User: How does a binder grip a site crowded with acidic side chains, which are costly to pull out of water, and interspersed with hydrophobic ones? The target is a DUF2750 domain-containing protein and the binder a nanobody, numbered sequentially rather than by an antibody scheme.

Target: MTTANNTEQHDVILGLGAKKRLAFMFETTQQFKQVWILNDDDGCVMLTNEDDDCVPVWPTREFAQAWATGEWEGCTPKAIPTQDWINRWTPGLEDDDLLIAVFPTEDDDGTILFPDEFDTQLKMPKKKY

Starting binder: EVQLVESGGGLVQPGGSLRLSCAASGFTFSSYTMSWVRQAPGKGLEWIGRITKRGKTKYNPSLESLVTISRDNSKNTLYLQMNSLRAEDTATYYCARTREKVYSFGDFSGLDVWGQGTTVTVSS

Here is the predicted structure of the unmutated complex.
Amino acid sequence: MTTANNTEQHDVILGLGAKKRLAFMFETTQQFKQVWILNDDDGCVMLTNEDDDCVPVWPTREFAQAWATGEWEGCTPKAIPTQDWINRWTPGLEDDDLLIAVFPTEDDDGTILFPDEFDTQLKMPKKKY
Amino acid sequence: EVQLVESGGGLVQPGGSLRLSCAASGFTFSSYTMSWVRQAPGKGLEWIGRITKRGKTKYNPSLESLVTISRDNSKNTLYLQMNSLRAEDTATYYCARTREKVYSFGDFSGLDVWGQGTTVTVSS
Repeated sequence: MTTANNTEQHDVILGLGAKKRLAFMFETTQQFKQVWILNDDDGCVMLTNEDDDCVPVWPTREFAQAWATGEWEGCTPKAIPTQDWINRWTPGLEDDDLLIAVFPTEDDDGTILFPDEFDTQLKMPKKKY
Repeated sequence: EVQLVESGGGLVQPGGSLRLSCAASGFTFSSYTMSWVRQAPGKGLEWIGRITKRGKTKYNPSLESLVTISRDNSKNTLYLQMNSLRAEDTATYYCARTREKVYSFGDFSGLDVWGQGTTVTVSS
């Protein structure tokens, strides 16, 4: 198998289905101990549909940045350490009845999780190879 | 034209109670998180609290025992009940709306429409 450069690897990961992107998200956050959001001067991006309000999250700065196009062009990626997520974001999102949209892409909204489901996965030890 | 109009301010004696109202128009009130903020004379803005579109409240911890925020979506009206008022509660009280597509943990960030304010004076 030919080793792809960073751009080709990035595109392959973006093309995965939501389940595989979810697995990639948790593997990456368990290794690097951070979660990426998009932020502007007024706060973090929140997506709203008929029934749910969600905060979208990404495994790396680059994937968050790639999503920040069009109406989101003014937003910038921000890393939240997993300990800060567990201590502040999980209880805050629960208090406000928000969900988490894990690793959305231009074509797919990602996997929707409750904050405590997401929190549980962040706490798991990273996989050994 | 999006508008928020506060009312119910006035002079009140220490220990008294007061209920402020905020009438909303020009937008779908039931779809927005709403906040109360106050400004004492010569001081900065102080966040009081907010109520989400689903009715969940969060308060500034220093004021939590003195205030209650509620909403009546059928009347497009936000309320602030204040009890046991003291001279330090003298301020202009504003209602404000949270901007769409933004989440904040209950501070001044993301408040895009403000009312004109109503003045509460607590004095003997």

Expert: In general, it must offer charged or hydrogen-bonding partners to the acids it buries while fitting the nonpolar surface. The structures and binding effects here, however plausible, are computed rather than measured.

User: The starting binder is our baseline, and its CDR3 residue S109 rests against target D42. Would you expect S109R to destabilise the complex?

Expert: No, predicted stability stays about the same, so the baseline stands. Arginine also rests against target D42 without forming a salt bridge, which may be why its charge adds little.

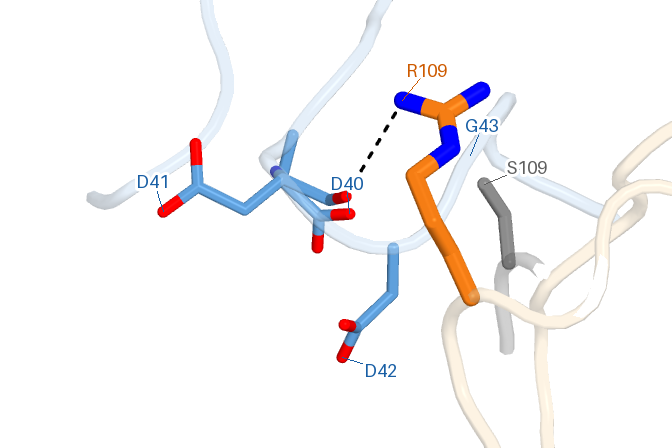
S109R beside target D40, D41, D42 and G43, with the old side chain gray, the new one orange and target residues blue. In every panel, a dashed line is a polar contact in that particular model; the text follows the consensus of the predictions, so the two can differ.

User: In CDR2, R50, K53 and K56 form salt bridges with target D96, D53 and D97 respectively, and K56 also hydrogen-bonds to the target's D95 backbone. Would R50Y, K53R and K56Y together be worth keeping?

Expert: No, predicted binding declines, and no reliable pose emerges. Removing two positive charges from an acidic contact is a plausible cause, though the mutations are not separated.

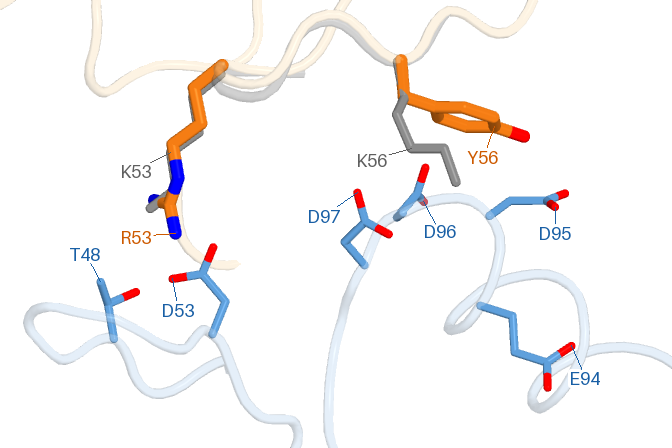
K56Y and K53R laid onto the baseline pose, near target D53, D95, D96 and D97.

User: Binder K101 pairs backbones with target M46, salt-bridges to E71 and touches W72. Binder Y103 lies among target C44, M46, L93, D96 and L98, hydrogen-bonding to D96 and the C44 and G92 backbones. Is binding lower or higher after K101N with Y103R?

Expert: Lower, by prediction, with the new contacts uncertain. Arginine may suit the tyrosine's largely nonpolar pocket poorly, but either mutation could contribute.

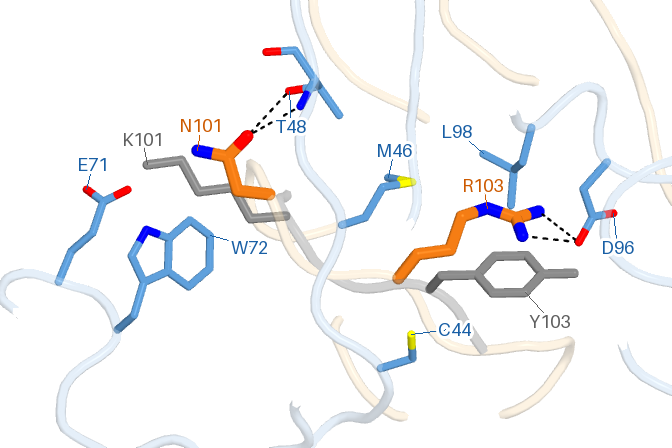
Y103R and K101N with target C44, M46, E71, W72 and D96.

User: Binder T52 grazes target D96, and binder R54 salt-bridges to target D53. If we swap in T52D and R54Y, does the binder hold on differently?

Expert: Yes, it is expected to lose hold. Its placement is unclear, but adding an acid and removing a base could make CDR2 less attractive to these acidic residues.

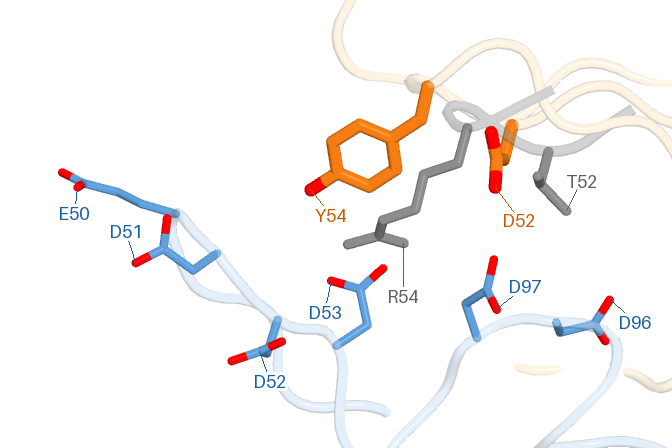
R54Y and T52D with target D51, D52, D53 and D96.

User: Would you expect Y103H alone, in the pocket lined by target M46, L93 and L98, to destabilise the complex?

Expert: Yes, the complex is predicted to be less stable. No dependable geometry results, but the smaller, more polar histidine probably fills that pocket less well.

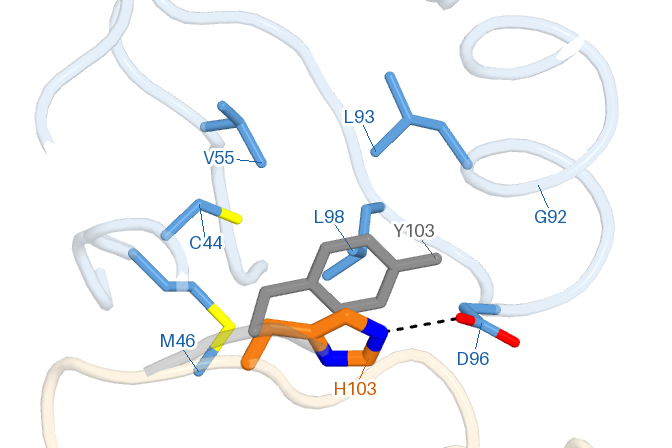
Y103H among target C44, M46, L93, D96 and L98.

User: Binder R99 in CDR3 salt-bridges to target D40 and D42. Would R99H, with Y103L in the pocket, be worth adopting?

Expert: No, computed binding declines, leaving the contacts unresolved. Histidine is mostly neutral and leucine has no ring or hydroxyl, so both sites may suffer.

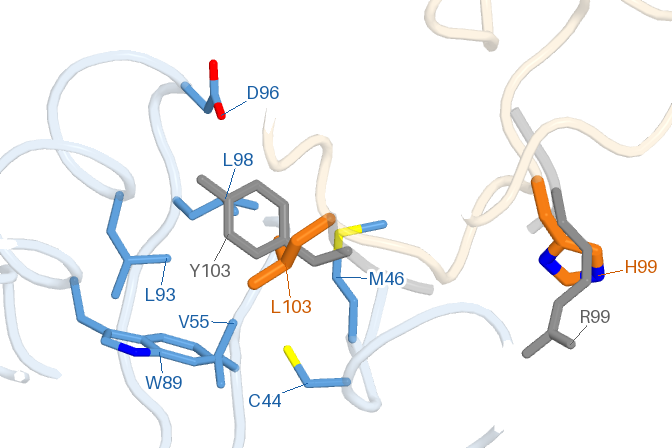
Y103L and R99H laid onto the baseline pose, with target M46, W89, L93 and D96.

User: Y103F removes just the hydroxyl from the residue that hydrogen-bonds to target G92 and D96. Is binding lower or higher?

Expert: Lower in the prediction, and without a trustworthy pose. Because the ring remains, this suggests that the hydroxyl's hydrogen bonds matter in their own right.

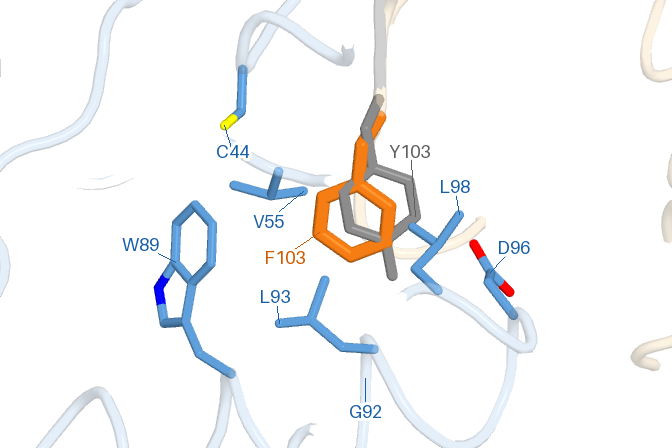
Y103F among target C44, W89, G92, L93 and D96.

User: Binder K58 in CDR2 only brushes target D95. Does the K58Y variant hold on any differently?

Expert: Yes, its modelled hold weakens and its position is uncertain. Such a light contact doesn't explain the loss, though longer-range attraction to the acids might.

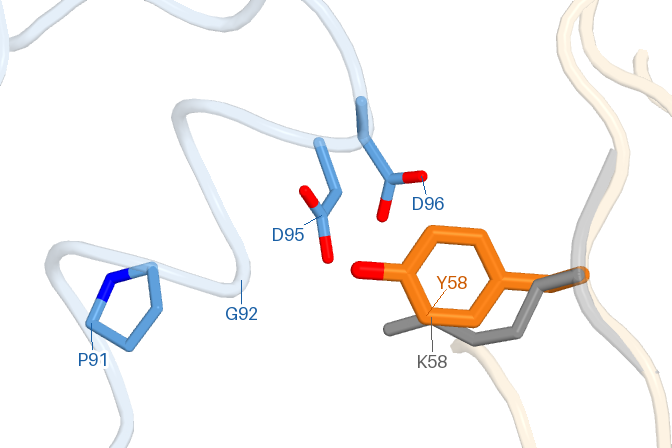
K58Y laid onto the baseline pose, near target P91, G92, D95 and D96.

User: Binder V102 lies against target D42 and G43. Would V102S, combined with Y103L in the pocket, destabilise the complex?

Expert: Yes, destabilisation is predicted. The new contacts cannot be assigned, but losing the tyrosine's hydroxyl could suffice, so serine's own effect is unknown.

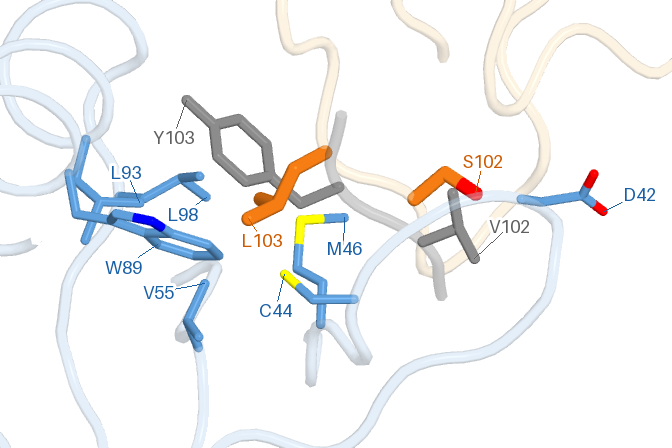
Y103L and V102S laid onto the baseline pose, with target D42, C44, M46 and L93.

User: Binder R99 pairs with target D40 and D42, while binder F105 covers target W89 and G92. Would R99K with F105V be worth keeping?

Expert: No, predicted binding falls, with no clear pose. Lysine may span two acids less well than arginine, or valine may be too short to reach the target helix.

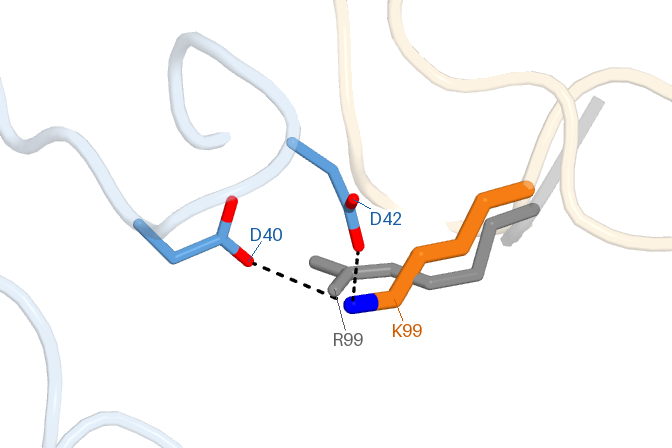
R99K with target D40 and D42.

User: At that same contact with target W89 and G92, is binding lower or higher after F105L alone?

Expert: Higher, as computed, and this variant becomes the baseline. Leucine keeps both contacts and adds target R88, while binder Y103 gains target V55 and W89. A smaller hydrophobic side chain may let CDR3 settle more snugly.

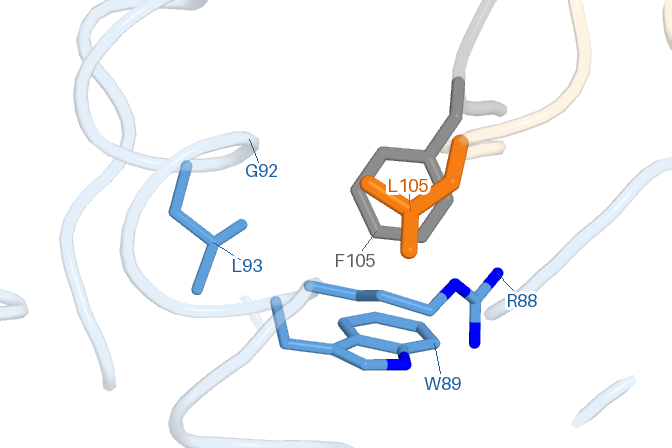
F105L against target R88, W89, G92 and L93.

User: Binder K101 now has a backbone hydrogen bond to target M46 and a salt bridge to target E71. Does K101M change the binder's hold?

Expert: Yes, it is predicted to loosen. Methionine keeps the backbone bond and touches target W72, but loses the salt bridge. Nonpolar contact alone apparently doesn't repay the lost polar interaction.

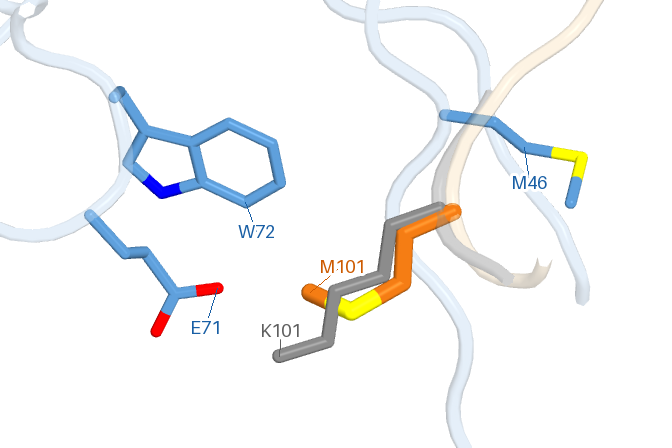
K101M with target M46, E71 and W72.

User: Binder T33 in CDR1 has no steady target contact. Would T33F, together with K101N beside target M46 and E71, destabilise the complex?

Expert: No, it is predicted to be stabilised, and both mutations join the baseline. F33 reaches target L98. N101 loses the salt bridge but keeps the backbone bond, adds another to the target's M46 backbone and touches target W72. Binder T52 and K53 settle against target D96 and D53 respectively, while binder R54 loses its bridge to target D53. New packing and hydrogen bonding may outweigh the losses, though neither mutation can be credited alone.

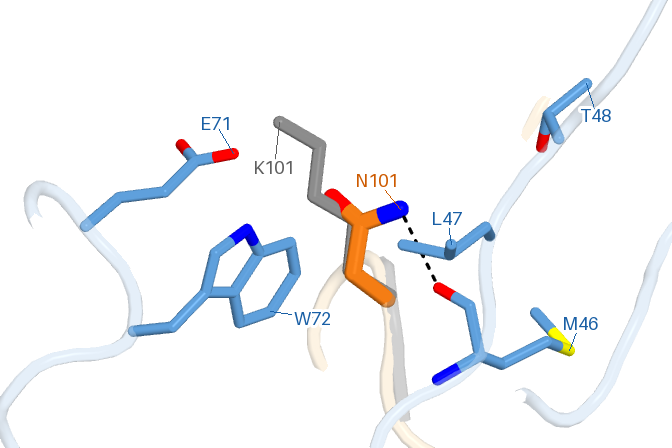
K101N with target M46, T48, E71 and W72.

User: Binder N101 meets target M46 and W72, and binder L105 meets target R88, W89 and G92. Would N101R with L105F be worth adopting?

Expert: No, predicted binding declines sharply. Arginine restores the bridge to target E71 but loses the extra bond to M46. F105 retains only target W89, which binder Y103 no longer touches. A salt bridge apparently cannot make up for the poorer fit of the loop.

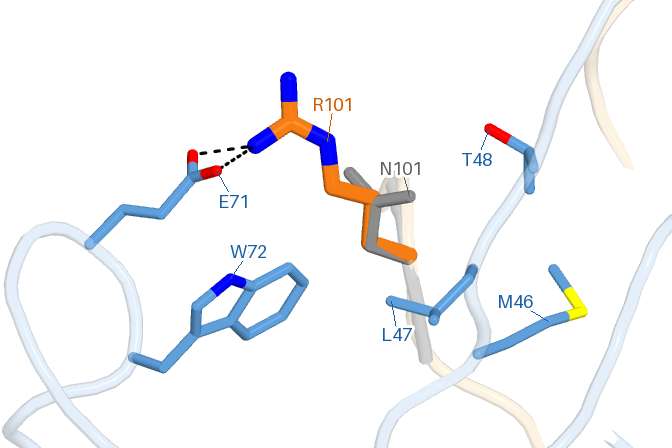
N101R with target M46, T48, E71 and W72.

User: Binder R54 now hydrogen-bonds to the target's D51 backbone and salt-bridges to target D52. Binder G106 has no steady contact, and S109 grazes target D42. Is binding lower or higher after R54H, G106D and S109G?

Expert: Higher, by prediction, so all three enter the baseline. H54 keeps the hydrogen bond without the bridge, D106 makes no steady contact, and G109 still grazes target D42. Binder G110 gains a backbone-to-backbone hydrogen bond with target D42. Glycine at 109 may let the loop bend to form it, but no variant isolates that effect.

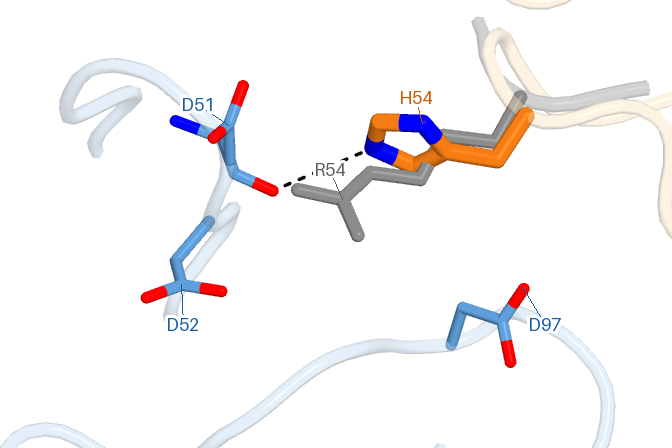
R54H with target D51, D52 and D97.

User: Binder N101 contacts target M46 and W72, Y103 fills its pocket, and L105 lies on target R88 and W89. With N101Y, Y103N and L105F, does the binder hold on differently?

Expert: Yes, its predicted hold is far weaker, with no credible pose. Asparagine probably underfills the pocket and phenylalanine undoes a favourable mutation, while the share of N101Y is unknown.

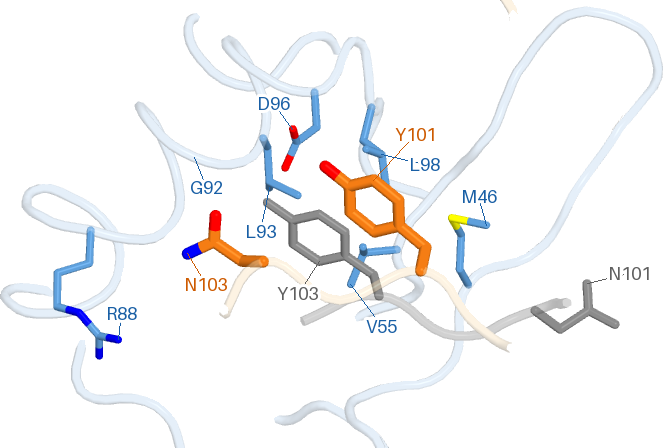
Y103N and N101Y laid onto the baseline pose, with target M46, V55, G92, L93 and D96.

User: Binder S104 lightly touches target D42 and G43. Would you expect S104D to destabilise the complex?

Expert: Yes, severely, according to the prediction. The geometry is uncertain, but a carboxylate here could repel target D42 and dislodge the neighbouring binder residues Y103 and L105.

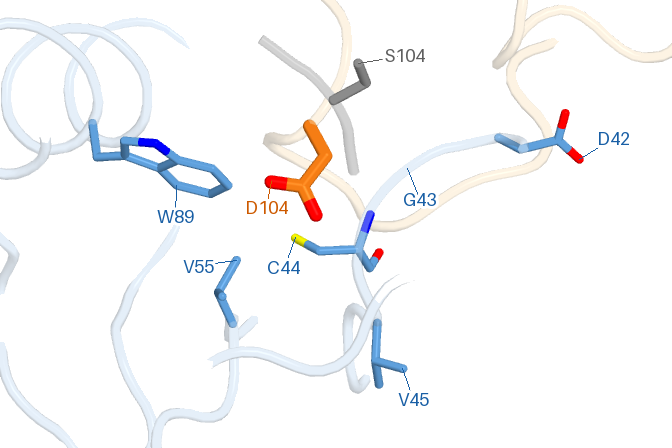
S104D laid onto the baseline pose, near target D42, G43, C44 and W89.

User: Which design comes out best overall?

Expert: The one carrying T33F, R54H, K101N, F105L, G106D and S109G. It is predicted to bind far better than the start, with moderate confidence in its modelled interface.

Final binder: EVQLVESGGGLVQPGGSLRLSCAASGFTFSSYFMSWVRQAPGKGLEWIGRITKHGKTKYNPSLESLVTISRDNSKNTLYLQMNSLRAEDTATYYCARTRENVYSLDDFGGLDVWGQGTTVTVSS

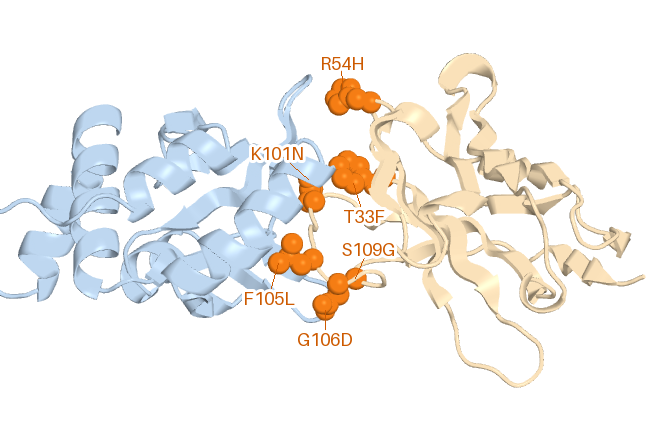
The whole final complex, with the target pale blue, the binder pale orange and side chains that differ from the start as orange spheres.

User: So what does this target want from a binder?

Expert: The predictions favour a CDR3 anchored by tyrosine at 103, its ring in the hydrophobic pocket and its hydroxyl available to target G92 and D96. Binder positions 101, 103 and 110 pair backbones with target M46, C44 and D42. Valine at 102 adds packing, and leucine suits 105 better than phenylalanine. Around this core, binder R50, K53 and R99 supply positive partners for the target's acids, with K56 and K58 alongside. In the binder, F33 with N101 is favoured as a pair, and H54, D106 and G109 as a group.

They argue against replacing binder Y103, placing an acid at 104 or trading CDR2's basic residues for tyrosine. Yet more positive charge is not automatically better: arginine adds little at 109, and the best design gives up basic residues at 54 and 101. The predictions favour charge where it meets a partner while preserving close packing and backbone hydrogen bonds.